Client: The target is FMN reductase (NADPH), with this sequence: MPKLLALTGSPSAQSRTAVVADHVLRRLSHSGFETAHLAVRDLPAADLLAARRGEPEIRRALEAVAEADGLVIATPVYKASYTGLLKAFLDLLPQDGLAGKTILPLATGGSLAHVLTIDYALRPVLAALGARHVTAGRFVLDSSVERGAGPDRLRPEAELDLYQAVDEFSDALRVSGAAALSPAP

The starting design is a 93-residue minibinder: GGEVLATLERLFRHKKTGALLLVIFVAVPNEDDPDAYDVEIYAFDEETGELALVYRRSGVPYSVNLRAALKRRADRTERILRRYGFELIEERS

Modelled complex:
């Protein structure tokens, strides 16, 4: 079973991006995938910003990416782009560090004016890191994340739309693994 | 620069939510090179009223037809937005 890692770039522990990532991981886990979550904000900030790849927590994070068959990369939109925090971590990956991985990119924000952030800002960085299998992503409006006394929820239409992208990502993972293991015709 | 040389507008609707997004493709003179123009893409969220510059390509030579350059960007953007659940509902030049 493929190993999946959600990589989140929000500096806030209570971000709507984290809610979206958690929804995605729950659906993937219920589909039988092995899942883990790496929030870049949890890494030692001084080591991250000084690019100390050898420090234990940084090294373990880089190893988690290296071992993952698929990544869910989720970021709030800051200044028409992914966060500087996410970029600080991506800068530590080796050349071609995303080669061979299937990637689901997600972004969150306050306006649909930023829906193109995935394609115009994030995808070029992923491509430069060797990613060739980046599925269609989703932009999730902050207003689609409903907060209250109970568990955080997505509005139904946003959840349905997100799950379509998650299911496409799951299918891409299974086809990729099946093709790699297929016997000769 | 200041003067708009050409525009193309495409209005999109999200198929599941009904949300509207206007995307505006603009050619403007390059501030530094009189023999070139820039292509800019703006996205406008009809509900919030927010306008964002989402793409700029500077220094396109005038040997590349302005309207053809805008159309190529518009077609690319439409393909992207379709993957995100949008459909084109109107186009203006």
């Amino acid at each position: 079973m493929p190993k999946l890692l959600a990589l989140t770039g929000s500096p806030s522990a209570q971000s709507r991006t984290a809610v979206v990532a958690d929804h995605v991981l729950r659906r993937l886990s219920h589909s039988g995938f092995e899942t883990a979550h790496l929030a870049v904000r949890d890494l030692p900030a001084a080591d991250l910003l000084a690019a100390r790849r050898g420090e234990p927590e940084i090294r373990r994070a880089l190893e988690a990416v290296a071992e993952a068959d698929g990544l869910v990369i989720a970021t709030p939109v800051y200044k028409a782009s992914y966060t500087g925090l996410l970029k600080a971590f991506l800068d530590l990956l080796p050349q071609d560090g995303l080669a061979g991985k299937t990637i689901l990119p997600l972004a969150t924000g306050g306006s649909l004016a930023h829906v193109l952030t995935i394609d115009y800002a994030l995808r070029p960085v992923l491509a430069a890191l060797g990613a060739r299998h980046v599925t269609a992503g989703r932009f999730v409006l902050d207003s689609s994340v409903e907060r209250g006394a109970g568990p955080d929820r997505l509005r139904p239409e946003a959840e349905l739309d997100l799950y379509q992208a998650v299911d496409e990502f799951s299918d891409a993972l299974r086809v990729s693994g099946a093709a790699a293991l297929s016997p000769a015709p | 620069g200041g003067e708009v040389l050409a525009t193309l507008e495409r209005l999109f609707r999200h198929k599941k939510t009904g949300a509207l997004l206007l995307v505006i493709f603009v050619a403007v003179p390059n501030e530094d090179d009189p023999d070139a123009y820039d292509v800019e893409i703006y996205a406008f969220d009809e509900e919030t009223g927010e306008l964002a510059l989402v793409y700029r390509r500077s220094g396109v030579p005038y040997s590349v037809n302005l309207r053809a350059a805008l159309k190529r960007r518009a077609d690319r953007t439409e393909r992207i937005l379709r993957r995100y659940g949008f459909e084109l509902i109107e186009e203006r030049s």

Where do they meet?

Consultant: Every structure and outcome here is a computed prediction, untested by experiment. Residues numbered above 93 are the target's, and lower numbers are the binder's unless I say otherwise. The binder's helix lays T77, I80, L81 and Y84 along the target helix bearing L116, D119 and Y120. Its sheet, with D45 and the loop residue E50, meets the target loop from S111 to H114, while H14 and K16 reach D161. I call the best design so far the parent.

Client: True or false: N30S/R57Q/V60I binds less tightly than the starting design.

Consultant: False; predicted binding is roughly equal. Loop position 30 and positions 57 and 60 in strand 4 have no lasting contact with the target before or after, which probably explains it. The starting design remains the parent.

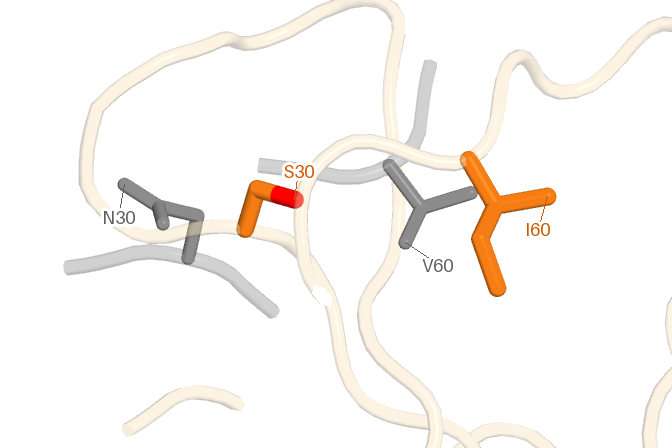
N30S and V60I, with old side chains gray and new ones orange; target residues, blue in close-ups, are too distant to appear here. In every panel, a dashed line is a polar contact in that particular model; the discussion ignores those that don't recur across predictions.

Client: Does I41Q/I80F improve complementarity at the interface?

Consultant: No, predicted binding worsens. Q41 in strand 3 hydrogen-bonds to Y120, which isoleucine only grazes. On the helix, however, F80 keeps D119 but loses L116, and T77 loses L116 too. The new polar contact may not repay the lost cover over that leucine.

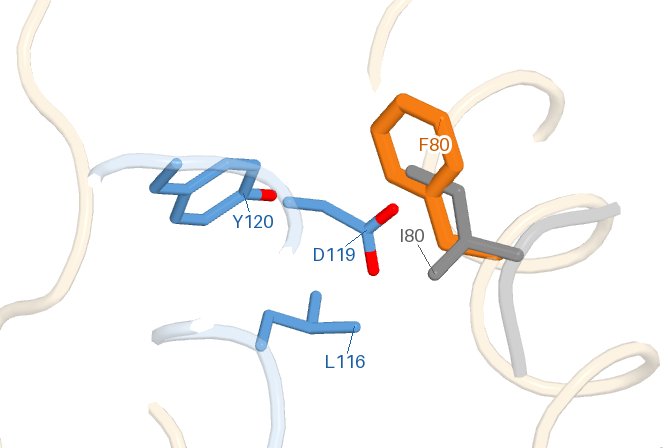
I80F, with target residues L116, D119 and Y120.

Client: Does R73Y/R76Y make this a better binder?

Consultant: Yes, it is predicted to, and this mutant becomes the parent. Neither helix arginine holds a contact with the target, whereas Y76 rests against Y120 and Y73 brushes it. V54 also gains L116 and Y120. Aromatic rings plausibly suit this tyrosine better than flexible, charged chains do, though I cannot divide the credit.

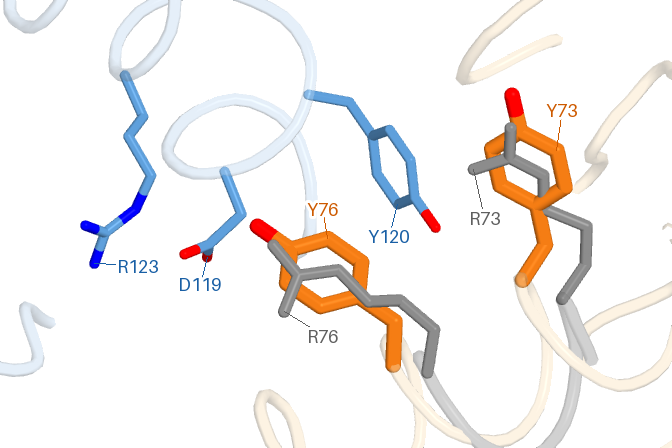
R73Y and R76Y, with target residues D119, Y120 and R123.

Client: True or false: L21W/E50T/Y55M binds less tightly than the parent.

Consultant: True, far less tightly in the prediction. W21 in strand 2 extends leucine's contact with L112 to A113 and V115, and M55 in strand 4 still meets Y120. But T50 gives up glutamate's contacts with S111 and A113 and its hydrogen bond to H114, while D45 loses L112. The added bulk apparently cannot offset a looser polar hold on this loop.

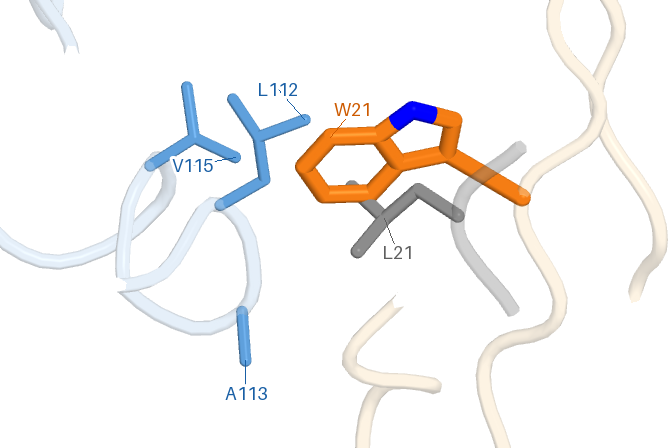
L21W, with target residues L112, A113 and V115.

Client: Does A43I/Y76S improve the fit to the target?

Consultant: No, computed binding worsens. I43 in strand 3 reaches L116 as well as A113, but neighboring A52 loses A113 and V54 loses L116 and Y120. The small S76 also gives up the ring's contact with Y120. Crowding on the sheet, the missing ring or both could be responsible.

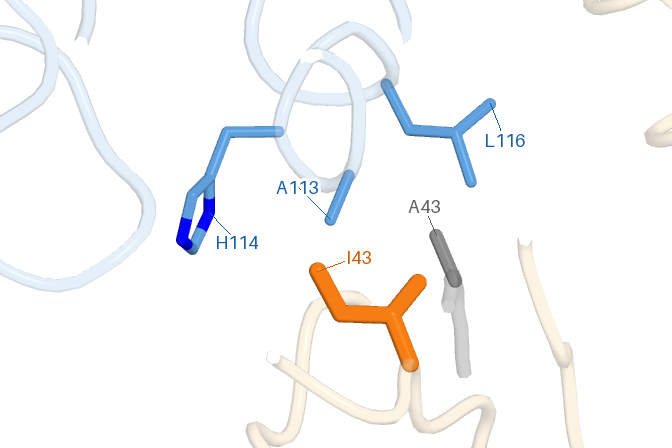
A43I, with target residues A113, H114 and L116.

Client: Does A52K/I80V/Y84A make a better binder?

Consultant: No, a far worse one is predicted. Y84 lies against V115, G137 and R138 and hydrogen-bonds to D119, whereas alanine only skims the surface. The shorter V80 loses L116. K52 in strand 4 adds H114 to its A113 contact, but E50 loses its hydrogen bond there. Hollowing out the helix face is a likely cost, though no substitution is isolated.

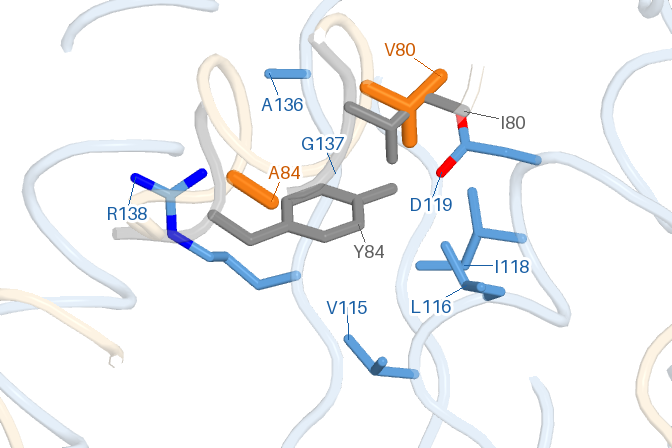
Y84A and I80V, with target residues including V115, L116, D119, G137 and R138.

Client: True or false: R67M/T77D binds less tightly than the parent.

Consultant: False; it is predicted to bind more tightly, and both helix substitutions carry forward. Position 67 stays clear of the target. D77 keeps threonine's L116 contact and hydrogen bond to Y120, and now also presses against that tyrosine. A carboxylate is a good acceptor for a tyrosine hydroxyl, which may help. Meanwhile Y76 trades Y120 for the backbone of A184, in the target's tail.

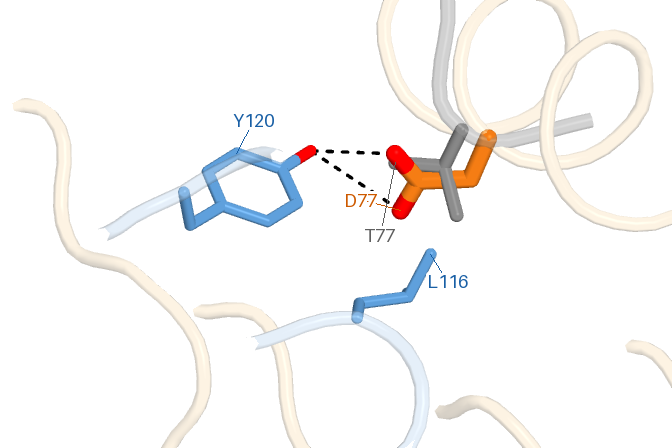
T77D, with target residues L116 and Y120.

Client: Does V54E/L81H improve complementarity?

Consultant: No, predicted binding worsens sharply. In strand 4, V54 lies against L116 and Y120, while E54 leaves them to hydrogen-bond with H114. H81 retains leucine's contacts with V115 and L116, but sets a polar ring against greasy side chains. Both substitutions make a hydrophobic patch more polar, probably at a cost in shedding water.

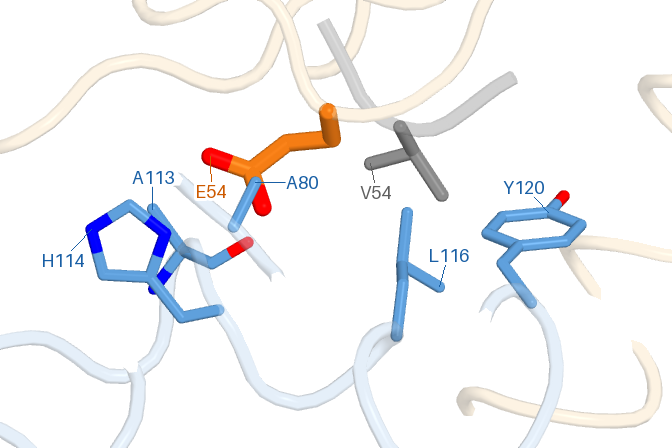
V54E, with target residues A80, A113, H114, L116 and Y120.

Client: Does L20R/Y73F make this a better binder?

Consultant: No, it is predicted to be about the same, so the parent stays. Position 20 in strand 2 only grazes L112 either way. Y73 hydrogen-bonds to the backbone of P185, which phenylalanine's side chain cannot do, and F73 brushes Y120 instead. Y76 also loses its bond to A184, suggesting that these particular bonds to the tail are worth little.

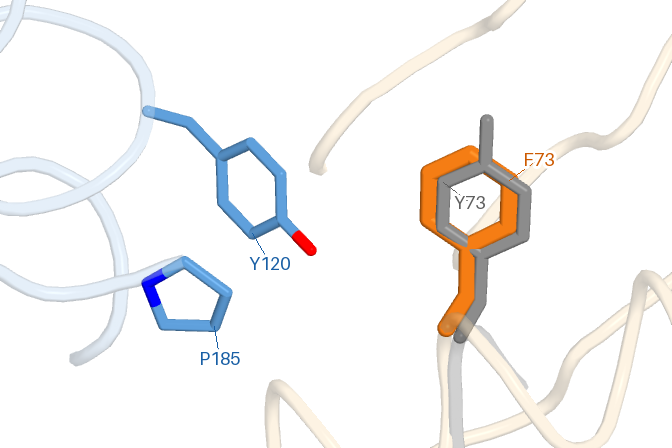
Y73F, with target residues Y120 and P185.

Client: True or false: H14R/D77K binds less tightly than the parent.

Consultant: True, modelled binding is weaker, and the binder shifts. R14 in strand 1 replaces a hydrogen bond to D161 with a salt bridge and bonds to the backbone of F139, but approaches the likewise positive R138. K77 keeps L116 and loses Y120 entirely. Repulsion and that lost anchor may outweigh the salt bridge.

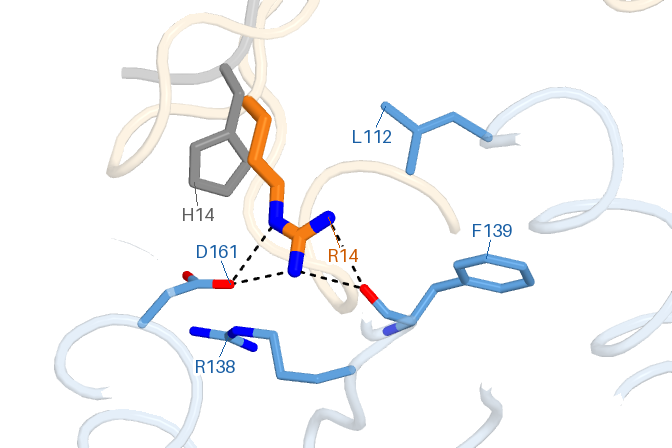
H14R, with target residues L112, R138, F139 and D161.

Client: Does A43W/E50N/I80K improve the match between the surfaces?

Consultant: No, predicted binding is far worse. In the parent, A43 meets A113, E50 holds S111, A113 and H114, and I80 touches L116, D119 and L181. The mutant cannot be placed reliably, so its contacts are unknown. A bulky ring in alanine's space and a charge beside L116 are plausible problems, but only guesses.

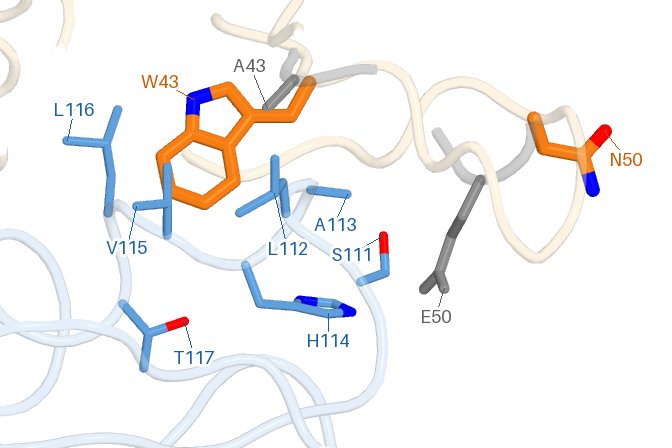
A43W and E50N, overlaid on the parent's pose, with target residues S111 through T117.

Client: Does A52M/F86H make a better binder?

Consultant: No, a much worse one, by the prediction. M52 keeps A113 and adds H114 and the target's A80. In strand 5, F86 rests on L112, whereas H86 leaves it and only brushes V115. Losing hydrophobic cover on L112 may matter more than methionine's extra reach, or position 52 may simply need to be small.

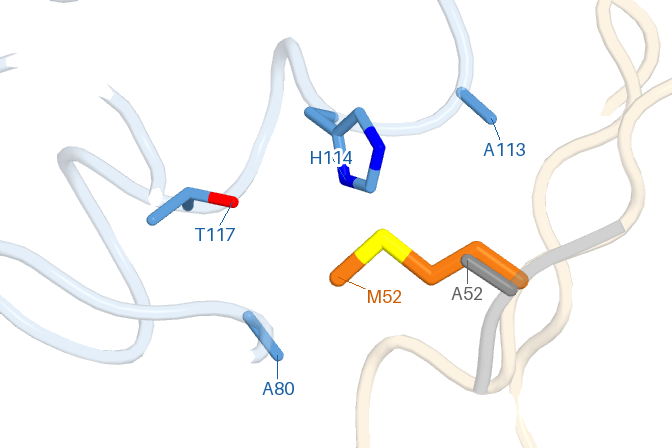
A52M, with target residues A80, A113, H114 and T117.

Client: True or false: T17R/E50F/Y55L binds less tightly than the parent.

Consultant: True, it is expected to bind far less tightly. Loop residue R17 loses threonine's contact with E157 and scarcely reaches L141 and A158. F50 lies against the same residues as glutamate but cannot hydrogen-bond to H114. L55 still meets Y120. H14 and K16 also lose packing against D161, so the damage may be spread over several places.

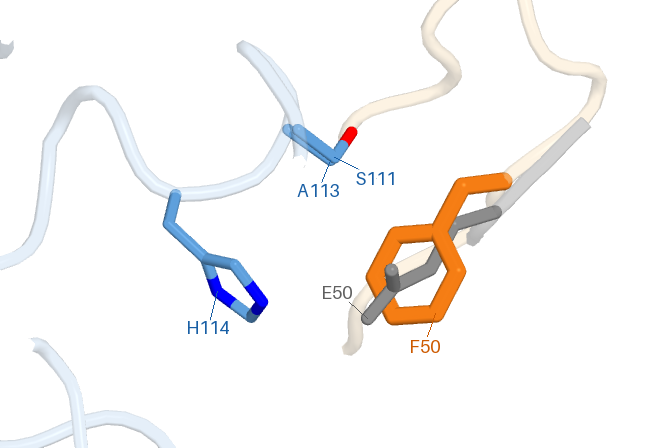
E50F, with target residues S111, A113 and H114.

Client: Does I41E/Y76H improve complementarity?

Consultant: No, computed binding worsens greatly, and the binder moves. I41 now sits against Y120 and Y76 runs along the tail from S182 to P185, but neither replacement keeps a stable contact. D45 also lets go of L112. A charged glutamate probably suits the Y120 ring poorly, and histidine lacks tyrosine's reach.

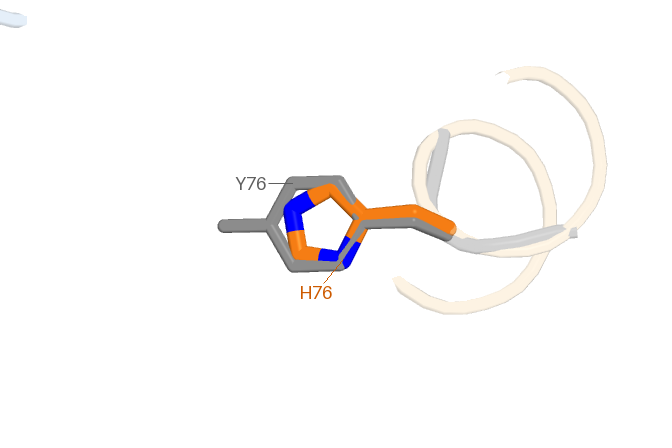
Y76H, with the parent overlaid on the new pose and no target residue near enough to draw.

Client: Does Y76I/E90A make this a better binder?

Consultant: No, a worse one is predicted. Position 90 in strand 5 is away from the target in both designs. I76, with neither ring nor hydroxyl, loses tyrosine's packing and backbone hydrogen bonds along the tail. That makes position 76 the likelier cause and suggests that hydrophobicity alone is insufficient there.

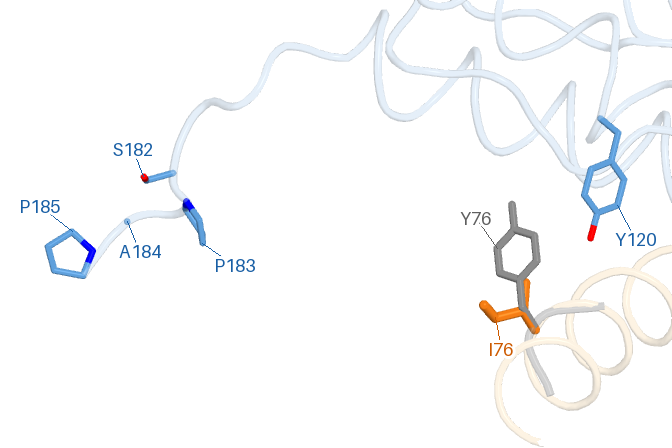
Y76I, with target residues Y120 and S182 through P185.

Client: True or false: Y55F/L81A binds less tightly than the parent.

Consultant: True, predicted binding is far weaker. F55 keeps the Y120 contact without a hydroxyl. A81 is too short to reach V115 and L116 as leucine does, and V54 loses L116 as well. A gap in the hydrophobic center is the simplest explanation, although Y55F may contribute.

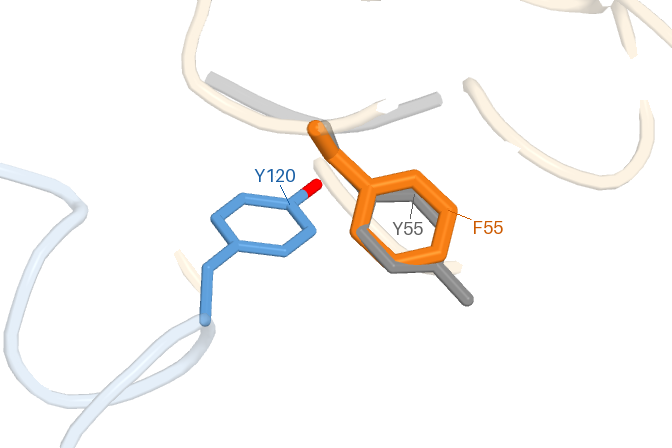
Y55F, with target residue Y120.

Client: Does Y55F/D77F improve the fit at the interface?

Consultant: No, modelled binding is much worse. F55 again meets Y120, and F77 still touches L116 and Y120, but aspartate's hydrogen bond is gone. Y76 also loses A184 and P185. Together with the D77K mutant, this suggests that position 77 needs a short hydrogen-bonding partner for Y120.

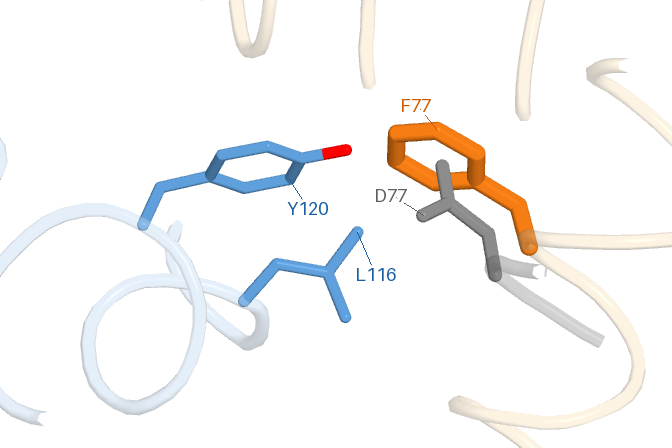
D77F, with target residues L116 and Y120.

Client: Does A19L/E46V/V54S make a better binder?

Consultant: Yes, it is predicted to, and it becomes the parent. In strand 2, A19 hardly reaches L112, while L19 covers L112 and A113. Loop position 46 has no stable contact either way, and S54 gives up valine's contacts with L116 and Y120. The binder resettles: H14 moves from D161 to L112, L21 moves to A113, and the backbone of A52 hydrogen-bonds to H114. Better coverage of that loop may explain the gain, but the substitutions cannot be separated.

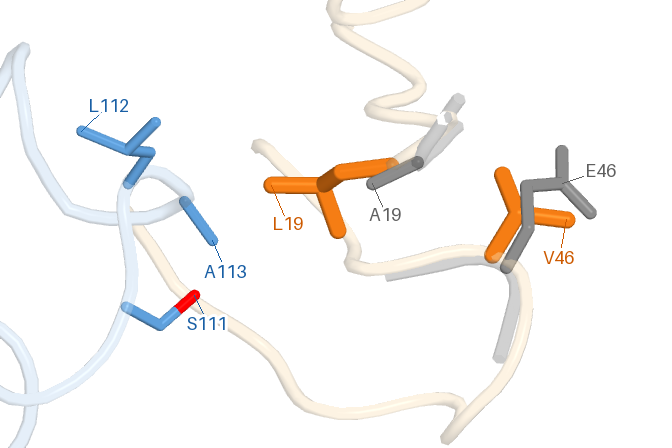
A19L and E46V, with the parent overlaid on the new pose, beside target residues S111, L112 and A113.

Client: Which design is best overall?

Consultant: That one, which is predicted to bind far better than the start, with a confidently modelled interface. It carries A19L/E46V/V54S/R67M/R73Y/R76Y/T77D: GGEVLATLERLFRHKKTGLLLLVIFVAVPNEDDPDAYDVEIYAFDVETGELALSYRRSGVPYSVNLMAALKRYADYDERILRRYGFELIEERS

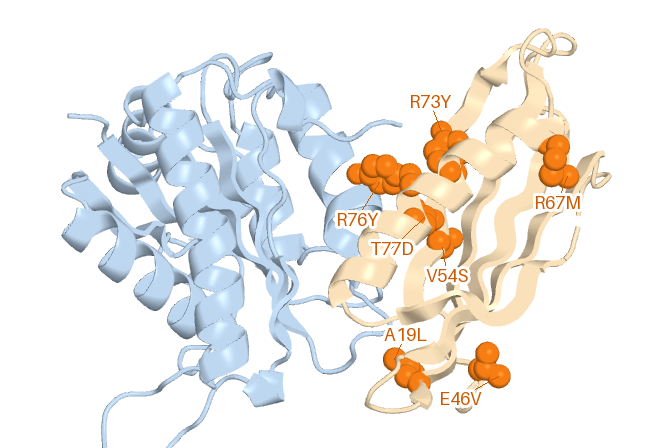
The whole final complex, with the target pale blue, the binder pale orange and side chains that differ from the start as orange spheres.

Client: What does this target want from a binder?

Consultant: The predictions favor hydrophobic cover on two neighboring patches. L19, L21 and F86, with H14 and a small A52, cover the target's L112 and A113. L53, I80, L81 and Y84 cover the region around V115 and L116, with Y84 also bonding to the backbone of F139. Around Y120, they favor I41, rings at 55 and 73, and a short acceptor such as D77. Tyrosine is preferred at 76, where it ends up hydrogen-bonded to D119 and against P183.

They disfavor shrinking 80, 81 or 84, putting polar or charged groups at 41, 80, 81 or 86, and enlarging 43 or 52. Mutants replacing E50 also fare badly, although it is not among the final contacts. Since every mutant combines substitutions, each of these preferences is an inference.